The starting design was a nanobody of 117 residues, modelled against a largely helical surface of a tetratricopeptide repeat-containing protein from Prevotella communis.

The target sequence: MASIYYIDRIGKYQLACQCAEYAYNMEPDDDLNVYTYACSLYYVGRLDESLSLFLKISSKDINAIAYGEHGEGILYAKALINDSIYMMGVICQDKHQYNEAKEHFMKHLANRRRGQFSDFTKKQVMSHITSITKK

The starting nanobody: QVQLQESGGGLVEAGGSLRLSCLGSGLILRLNVVGWFRQAPGKEREFVASILTRGGNTNYADSVKGRFTISRDNAKNTVYLQMSSLKPEDTAVYYCAGHNIFGNEVWGQGTQVTVSS

Predicted complex (target, then binder):
Amino acid sequence: MASIYYIDRIGKYQLACQCAEYAYNMEPDDDLNVYTYACSLYYVGRLDESLSLFLKISSKDINAIAYGEHGEGILYAKALINDSIYMMGVICQDKHQYNEAKEHFMKHLANRRRGQFSDFTKKQVMSHITSITKK
Amino acid sequence: QVQLQESGGGLVEAGGSLRLSCLGSGLILRLNVVGWFRQAPGKEREFVASILTRGGNTNYADSVKGRFTISRDNAKNTVYLQMSSLKPEDTAVYYCAGHNIFGNEVWGQGTQVTVSS
């Protein structure tokens, strides 16, 4: 029972990664495709590739994301950039790069505004920082 | 994790209109599809309408075609259900829901719509 369930979860993440990779290869300038592929890479354990893609998003001109061909406005762009920064923190933490991880989480917090969209709660970010500080 | 929050429910006379909103705490564009479902007391939850977050293709249950319109405003991170020509049988709790890239469902808490005869 448990091993079959575990195998199904691994297969689900690999399938999602294959789909996200296909979409990324078809439209690599669509920042949502870049973000989705980066997330899928993280979940299958390809941390350096994932980090590289999140860095690409977080370094991009916000107006290019917001108003470019695939842009959906400034709130969309801010969410994509700031959640990429959060994920860079997670990846750095998983790589035991604790100073870098804390820097990313602190930047994510500093960028948060009331009414902004995020897949992650302030509590989740603070929990990461607390965990790192104890090391 | 995207969470979905419905609003816009209430009491309305038969023949009237309501607009439901579904706001994402995270980007709804990260869900492949967002839809509306409803559940009347003692009945199973039923599909109402859906929209692809990219591309915008829509689907409707036969019981609501021509009366309800699903739409999205990606800049506001919101999906809408415009309900017109409401009937008492439309009375239900309306849920916003979607699927993430891993196939997991995300559901809101629901908003009550009551149509008086």
């Amino acid at each position: 029972m448990a091993s079959i369930y575990y195998i199904d979860r691994i297969g689900k993440y690999q399938l999602a990664c294959q789909c996200a990779e296909y979409a990324y290869n078809m439209e690599p300038d669509d920042d949502l495709n870049v973000y989705t592929y980066a997330c899928s890479l993280y979940y299958v354990g390809r941390l350096d590739e994932s980090l590289s893609l999140f860095l690409k998003i977080s370094s991009k001109d916000i107006n290019a994301i917001a108003y470019g061909e695939h842009g959906e406005g400034i709130l969309y762009a801010k969410a994509l950039i700031n959640d990429s920064i959060y994920m860079m923190g997670v990846i750095c933490q998983d790589k035991h790069q604790y100073n870098e991880a804390k820097e990313h989480f602190m930047k994510h917090l500093a960028n948060r505004r009331r009414g902004q969209f995020s897949d992650f709660t302030k509590k989740q970010v603070m929990s990461h920082i607390t965990s790192i500080t104890k090391k | 994790q995207v969470q979905l929050q419905e609003s816009g429910g209430g009491l309305v006379e038969a023949g009237g209109s309501l607009r439901l909103s579904c706001l994402g705490s995270g980007l709804i564009l990260r869900l492949n599809v967002v839809g509306w479902f409803r559940q009347a007391p003692g009945k199973e939850r039923e599909f109402v309408a859906s929209i692809l977050t990219r591309g915008g293709n829509t689907n409707y249950a036969d019981s609501v075609k021509g009366r309800f319109t699903i739409s999205r405003d990606n800049a506001k991170n919101t999906v809408y259900l415009q309900m017109s020509s409401l009937k008492p049988e439309d009375t239900a709790v309306y849920y916003c829901a979607g699927h993430n890239i891993f196939g997991n469902e995300v559901w809101g808490q629901g908003t009550q719509v009551t149509v008086s005869s």

Every structure and binding outcome here was computed, and none was measured. Residues are numbered sequentially along each chain, not by an antibody scheme.

Let's begin with how the nanobody sat. Its first binding loop, CDR1, laid Leu27 and Leu29 against the target's Tyr76, while Arg30 formed a salt bridge with the target's Asp119. From CDR2, Arg54 paired with the target's Asp30. In CDR3, Ile101, Phe102 and Asn104 met a helical patch that included the target's Lys12, Tyr13 and Thr36. The framework joined in too, notably through backbone hydrogen bonds from Gln1 and Ser25 to the target's Asp119 and Ser118.

Each variant was built from the best design so far, which we'll call the reference, and compared with it.

## Glycine 26 to histidine

Of the two, the reference and the glycine 26 to histidine variant, the better predicted binder was the reference, by a wide margin. Gly26, in CDR1, had only grazed the target loop carrying Phe117, Ser118 and Asp119. With histidine, the nanobody could not be placed reliably. A bulky ring may have crowded that loop, or CDR1 may have needed the backbone freedom of glycine.

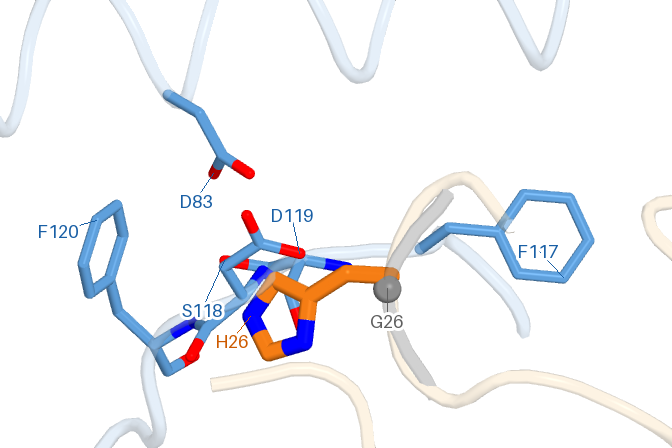
Glycine 26 to histidine, laid onto the reference pose near the target's Phe117, Ser118 and Asp119, with the old residue in gray, the new in orange and target residues in blue. These views use one predicted model apiece and draw its polar contacts as dashes; the description keeps to bonds found in a majority of the models.

## Arginine 30 to serine

Changing arginine 30 to serine was, by the prediction, a probable impairment. This CDR1 arginine had rested against the target's Tyr35 and paired its charge with the target's Asp119. Serine is short and neutral, so it presumably could do neither job, though there was no trustworthy pose to inspect.

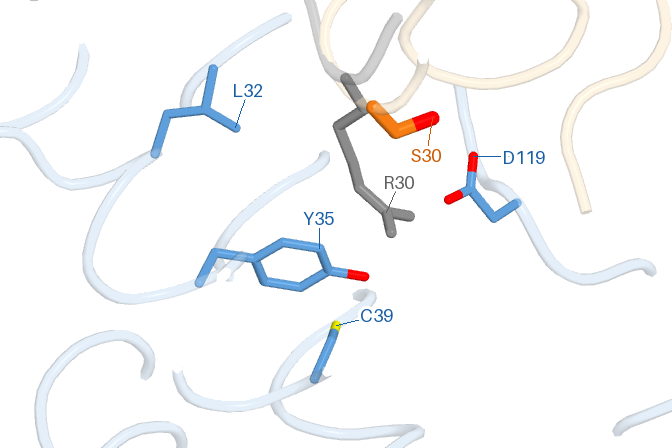
Arginine 30 to serine, with the target's Leu32, Tyr35, Cys39 and Asp119.

## Leucine 27 to methionine

When we turn to leucine 27 to methionine, predicted binding went down sharply. Leu27 of CDR1 had nestled against Tyr76 and Ala79 on a target helix, and the variant found no convincing placement. Methionine is also hydrophobic, but it is unbranched and more flexible, which suggests that this patch cared about shape as well as greasiness.

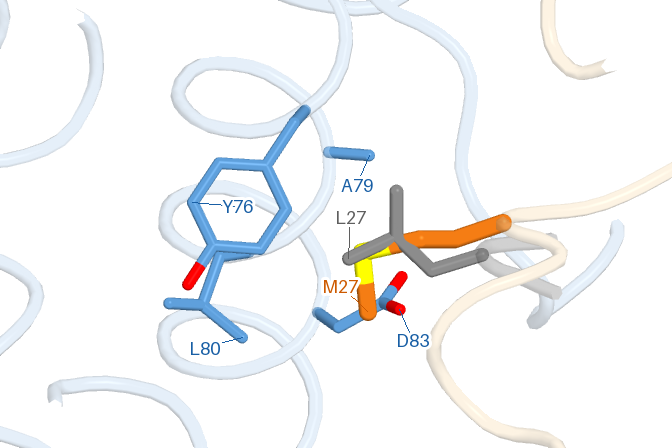
Leucine 27 to methionine, beside the target's Tyr76, Ala79, Leu80 and Asp83.

## Arginine 54 to tyrosine

The replacement of arginine 54 to tyrosine greatly weakened computed binding. In CDR2, Arg54 had made a salt bridge to the target's Asp30 and leaned on its Leu32. The variant's position on the target was uncertain. Tyrosine could in principle cover a leucine, but it offers an aspartate no positive charge, and that was the likely cost.

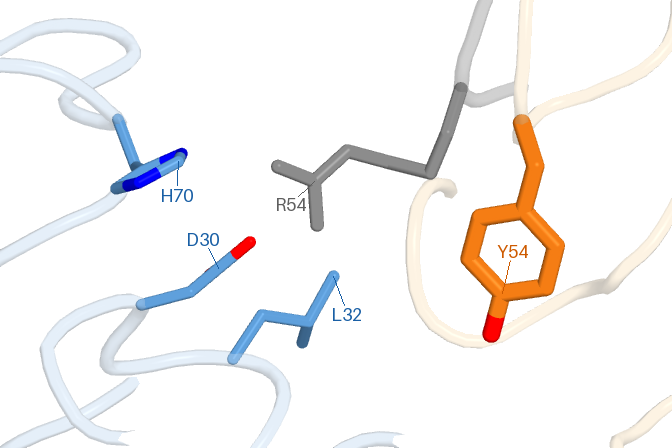
Arginine 54 to tyrosine, overlaid on the reference pose, with the target's Asp30, Leu32 and His70.

## Leucine 27 to alanine

The leucine 27 to alanine variant was predicted to engage the target far less strongly than the reference did. No dependable pose emerged, but a lone methyl group probably fell short of the target's Tyr76 and Ala79, which leucine had reached. A longer side chain and a smaller one had now both fared badly, pointing to a close fit for leucine.

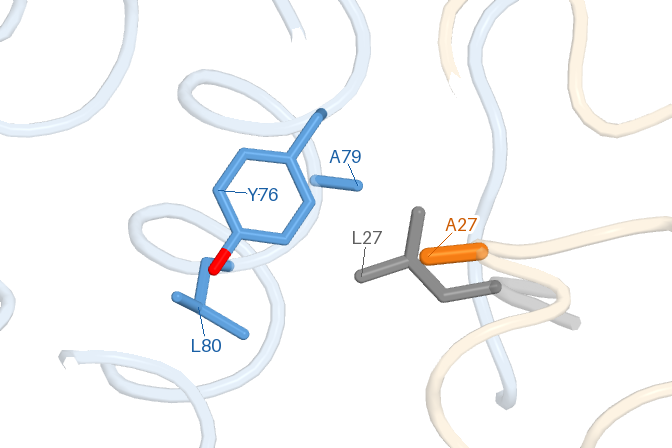
Leucine 27 to alanine, laid onto the reference pose by the target's Tyr76, Ala79 and Leu80.

## Phenylalanine 102 to leucine

Next came phenylalanine 102 to leucine, and relative to the reference, modelled binding deteriorated. This CDR3 ring had lain against the target's Tyr13, Ala16 and Tyr43, with a backbone hydrogen bond to its Lys12. Leucine kept only the contact with Tyr13. It apparently lacked the broad, flat surface needed to span the patch.

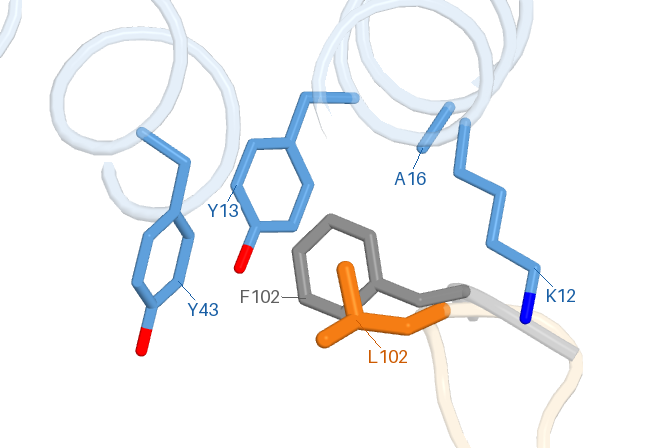
Phenylalanine 102 to leucine, among the target's Lys12, Tyr13, Ala16 and Tyr43.

## Isoleucine 101 to glutamine

Between the reference and the isoleucine 101 to glutamine variant, the better predicted binder was the variant. Ile101, in CDR3, had pressed on the target's Thr36, whereas glutamine only brushed that residue and the neighboring Ala16, Cys39 and Ser40. Elsewhere, the binder's Leu27 gained contact with the target's Leu80. An amide may suit a site lined with threonine and serine hydroxyls, although such light contacts hardly settle the matter. Gln101 was carried forward.

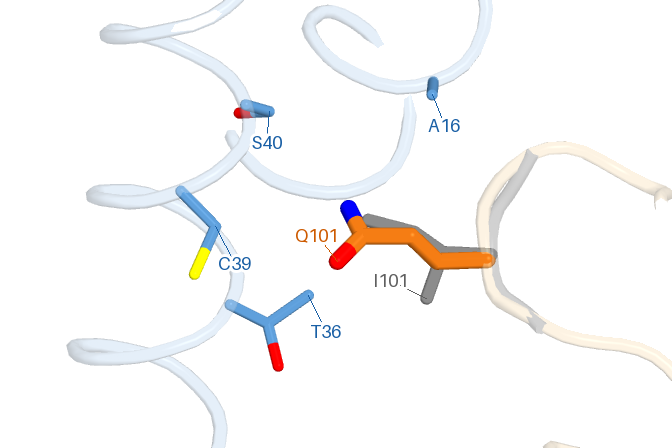
Isoleucine 101 to glutamine, with the target's Ala16, Thr36, Cys39 and Ser40.

## Arginine 30 to proline

For arginine 30 to proline, the computed verdict was a probable impairment, and a large one. The side chain that had met the target's Tyr35 and Asp119 was gone again, and the complex could not be modelled with confidence. Proline also restricts the backbone and removes its amide hydrogen, so it may have distorted CDR1 as well.

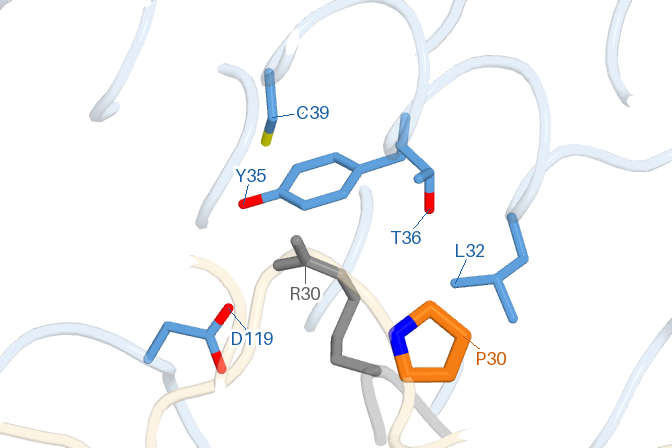
Arginine 30 to proline, overlaid on the reference pose near the target's Tyr35, Thr36 and Asp119.

## Asparagine 104 to glutamate

When asparagine 104 to glutamate was applied to the binder, predicted binding went up. Asn104 of CDR3 had hydrogen-bonded to the target's Lys12, while glutamate made only glancing contact with it. The contacts alone don't explain the gain, but opposite charges attract even without a close fit, and that may have helped. Glu104 joined Gln101 in the reference.

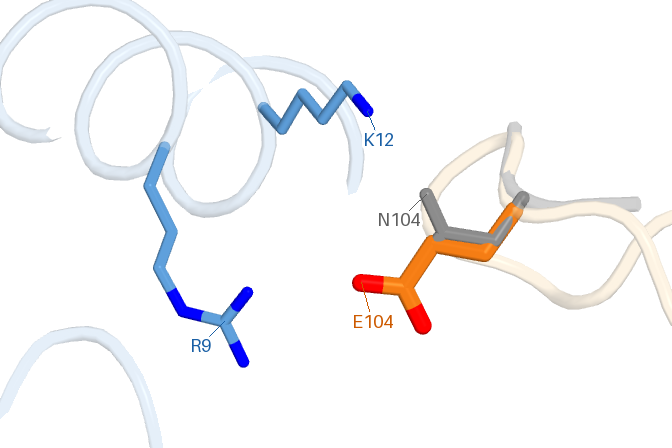
Asparagine 104 to glutamate, near the target's Arg9 and Lys12.

## Histidine 99 to arginine

Changing histidine 99 to arginine improved modelled binding. Neither residue at this CDR3 position made any consistent contact with the target. The neighbors shifted, however: the binder's Phe102 gained packing against the target's Ser40, and Gln101 lost packing against the target's Thr36. The benefit was plausibly indirect, perhaps through the shape of the loop. Arg99 was kept alongside Gln101 and Glu104.

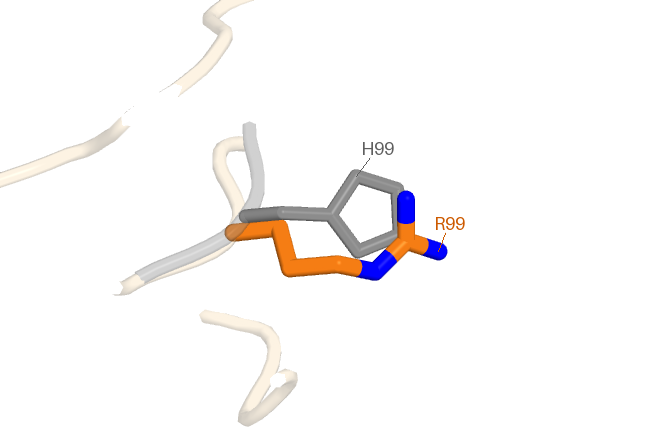
Histidine 99 to arginine, with no target residue close enough to be drawn.

## Glutamate 104 to tryptophan

In the prediction, the glutamate 104 to tryptophan variant engaged the target much less strongly than the reference did. In this updated reference, Glu104 formed a salt bridge with the target's Lys12. Tryptophan gave that up and settled against the target's Tyr13. Aromatic contact seemed a poor substitute for a matched charge.

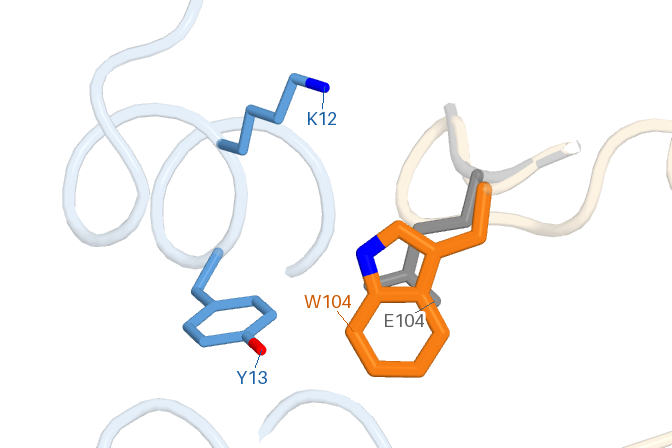
Glutamate 104 to tryptophan, beside the target's Lys12 and Tyr13.

## Glutamine 101 to phenylalanine

With glutamine 101 to phenylalanine, computed binding deteriorated relative to the reference. Gln101 by now hydrogen-bonded to the backbone of the target's Thr36. The ring instead packed against the target's Ala16, Cys19, Ala20 and Thr36, and a hydrogen bond that the binder's Arg30 had acquired to Thr36 disappeared. Glutamine had thus outdone both isoleucine and phenylalanine, suggesting that polarity mattered more here than hydrophobic bulk.

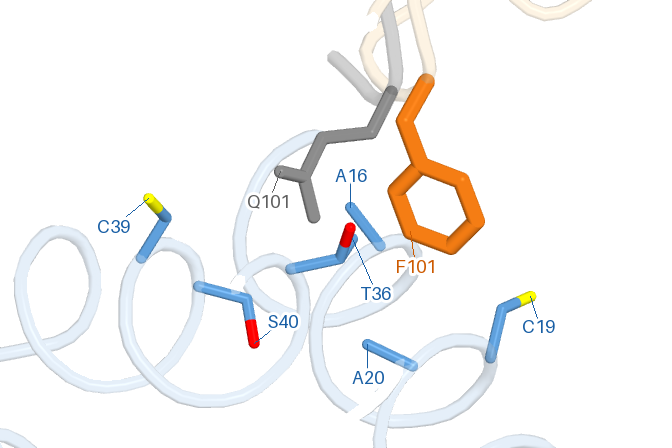
Glutamine 101 to phenylalanine, with the target's Ala16, Cys19, Ala20 and Thr36.

## Leucine 29 to phenylalanine

Of the reference and the leucine 29 to phenylalanine variant, the reference was by far the better predicted binder. Leu29 of CDR1 had been tucked among the target's Leu32, Glu72 and Tyr76. The variant yielded no reliable arrangement, so we can only infer that the rigid ring was too large or poorly shaped for that space.

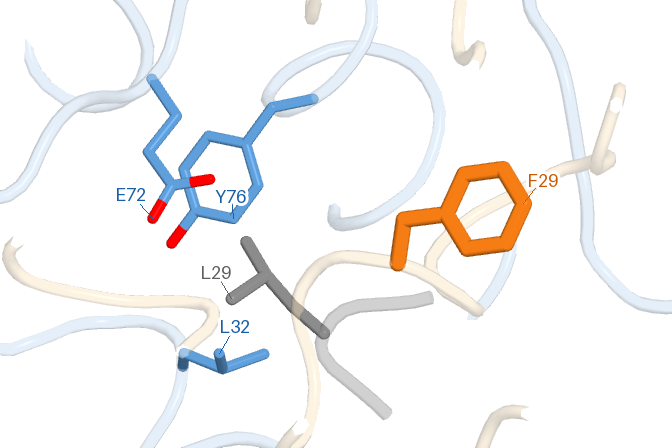
Leucine 29 to phenylalanine, among the target's Leu32, Glu72 and Tyr76.

## Arginine 54 to tyrosine, revisited

Arginine 54 to tyrosine, now tried with the altered CDR3, again came out as a probable severe impairment of modelled binding. It removed the side chain that met the target's Asp30 and Leu32, and once more left the pose in doubt. The gains in CDR3 apparently could not cover for that loss in CDR2.

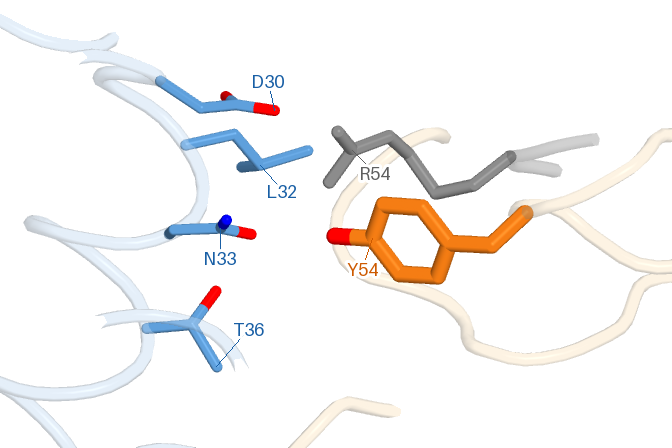
Arginine 54 to tyrosine, laid onto the reference pose by the target's Asp30, Leu32, Asn33 and Thr36.

## Glycine 26 to threonine

On changing glycine 26 to threonine, expected binding went down. Where glycine had skimmed the target loop, threonine made a hydrogen bond to its Asp119. The binder's Arg30 also gained a hydrogen bond to the backbone of the target's Ala79, plus packing and a salt bridge with its Asp83.

But Arg30 lost its bond to the target's Thr36, and the binder's Leu29 came away from the target's Leu32. As with histidine, adding a side chain may have disturbed the seating of CDR1, at a cost the new contacts did not repay.

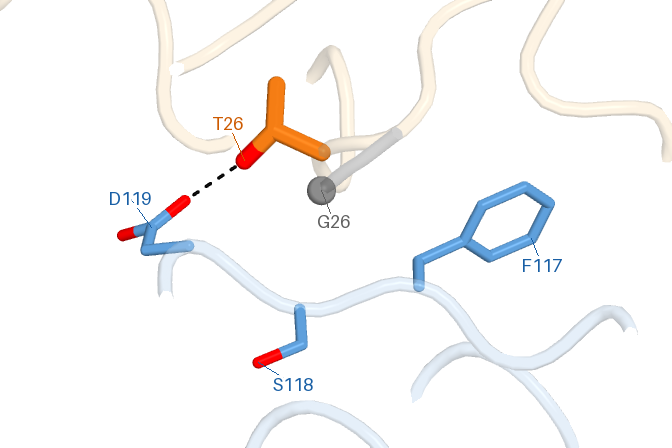
Glycine 26 to threonine, beside the target's Phe117, Ser118 and Asp119.

## Arginine 54 to alanine

Changing arginine 54 to alanine weakened predicted binding greatly. Alanine had neither the charge for the target's Asp30 nor, presumably, the reach for its Leu32, and no credible pose was found. Since a small residue and a large aromatic one both fared badly, losing arginine was a likelier cause than any clash.

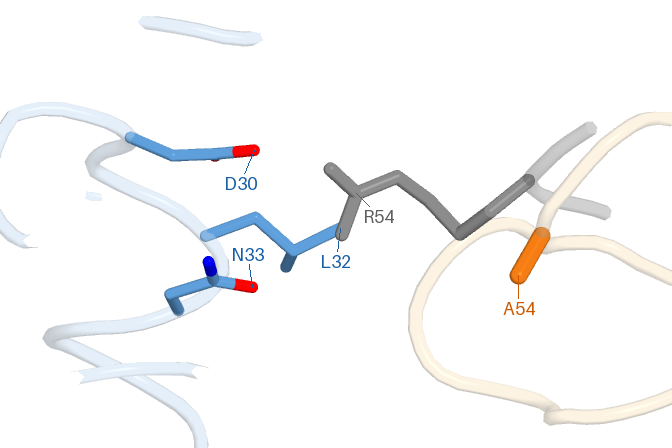
Arginine 54 to alanine, overlaid on the reference pose near the target's Asp30, Leu32 and Asn33.

## What the predictions favored

The best design combined three CDR3 replacements: isoleucine 101 to glutamine, asparagine 104 to glutamate and histidine 99 to arginine. It was predicted to bind far better than the start, with a confidently modelled interface.

Its sequence: QVQLQESGGGLVEAGGSLRLSCLGSGLILRLNVVGWFRQAPGKEREFVASILTRGGNTNYADSVKGRFTISRDNAKNTVYLQMSSLKPEDTAVYYCAGRNQFGEEVWGQGTQVTVSS

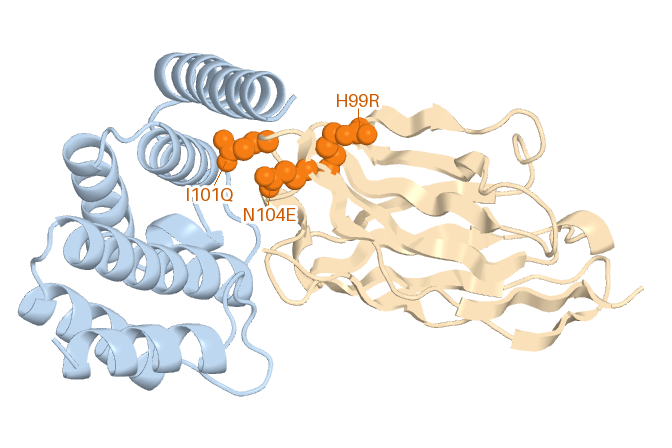
The whole final complex, with the target in pale blue, the binder in pale orange and the side chains that differ from the start as orange spheres.

So what did this target want from a binder? The predictions favored closely fitted hydrophobic residues: leucines at 27 and 29 around the target's Tyr76, and phenylalanine at 102 across its Tyr13 and Tyr43. They favored complementary charges, with arginines at 30 and 54 for the target's Asp119 and Asp30, and glutamate at 104 for its Lys12. They preferred polar glutamine at 101, by the target's Thr36, and arginine at 99, probably for an indirect reason. Framework contacts from Gln1, Ser25, Asn74 and Asn77 persisted but were never tested.

The predictions argued against giving up any of those salt bridges, reshaping the leucines, shrinking Phe102, or putting aromatic bulk at 101 or 104. And at position 26 they favored glycine, even over a side chain that made a new hydrogen bond.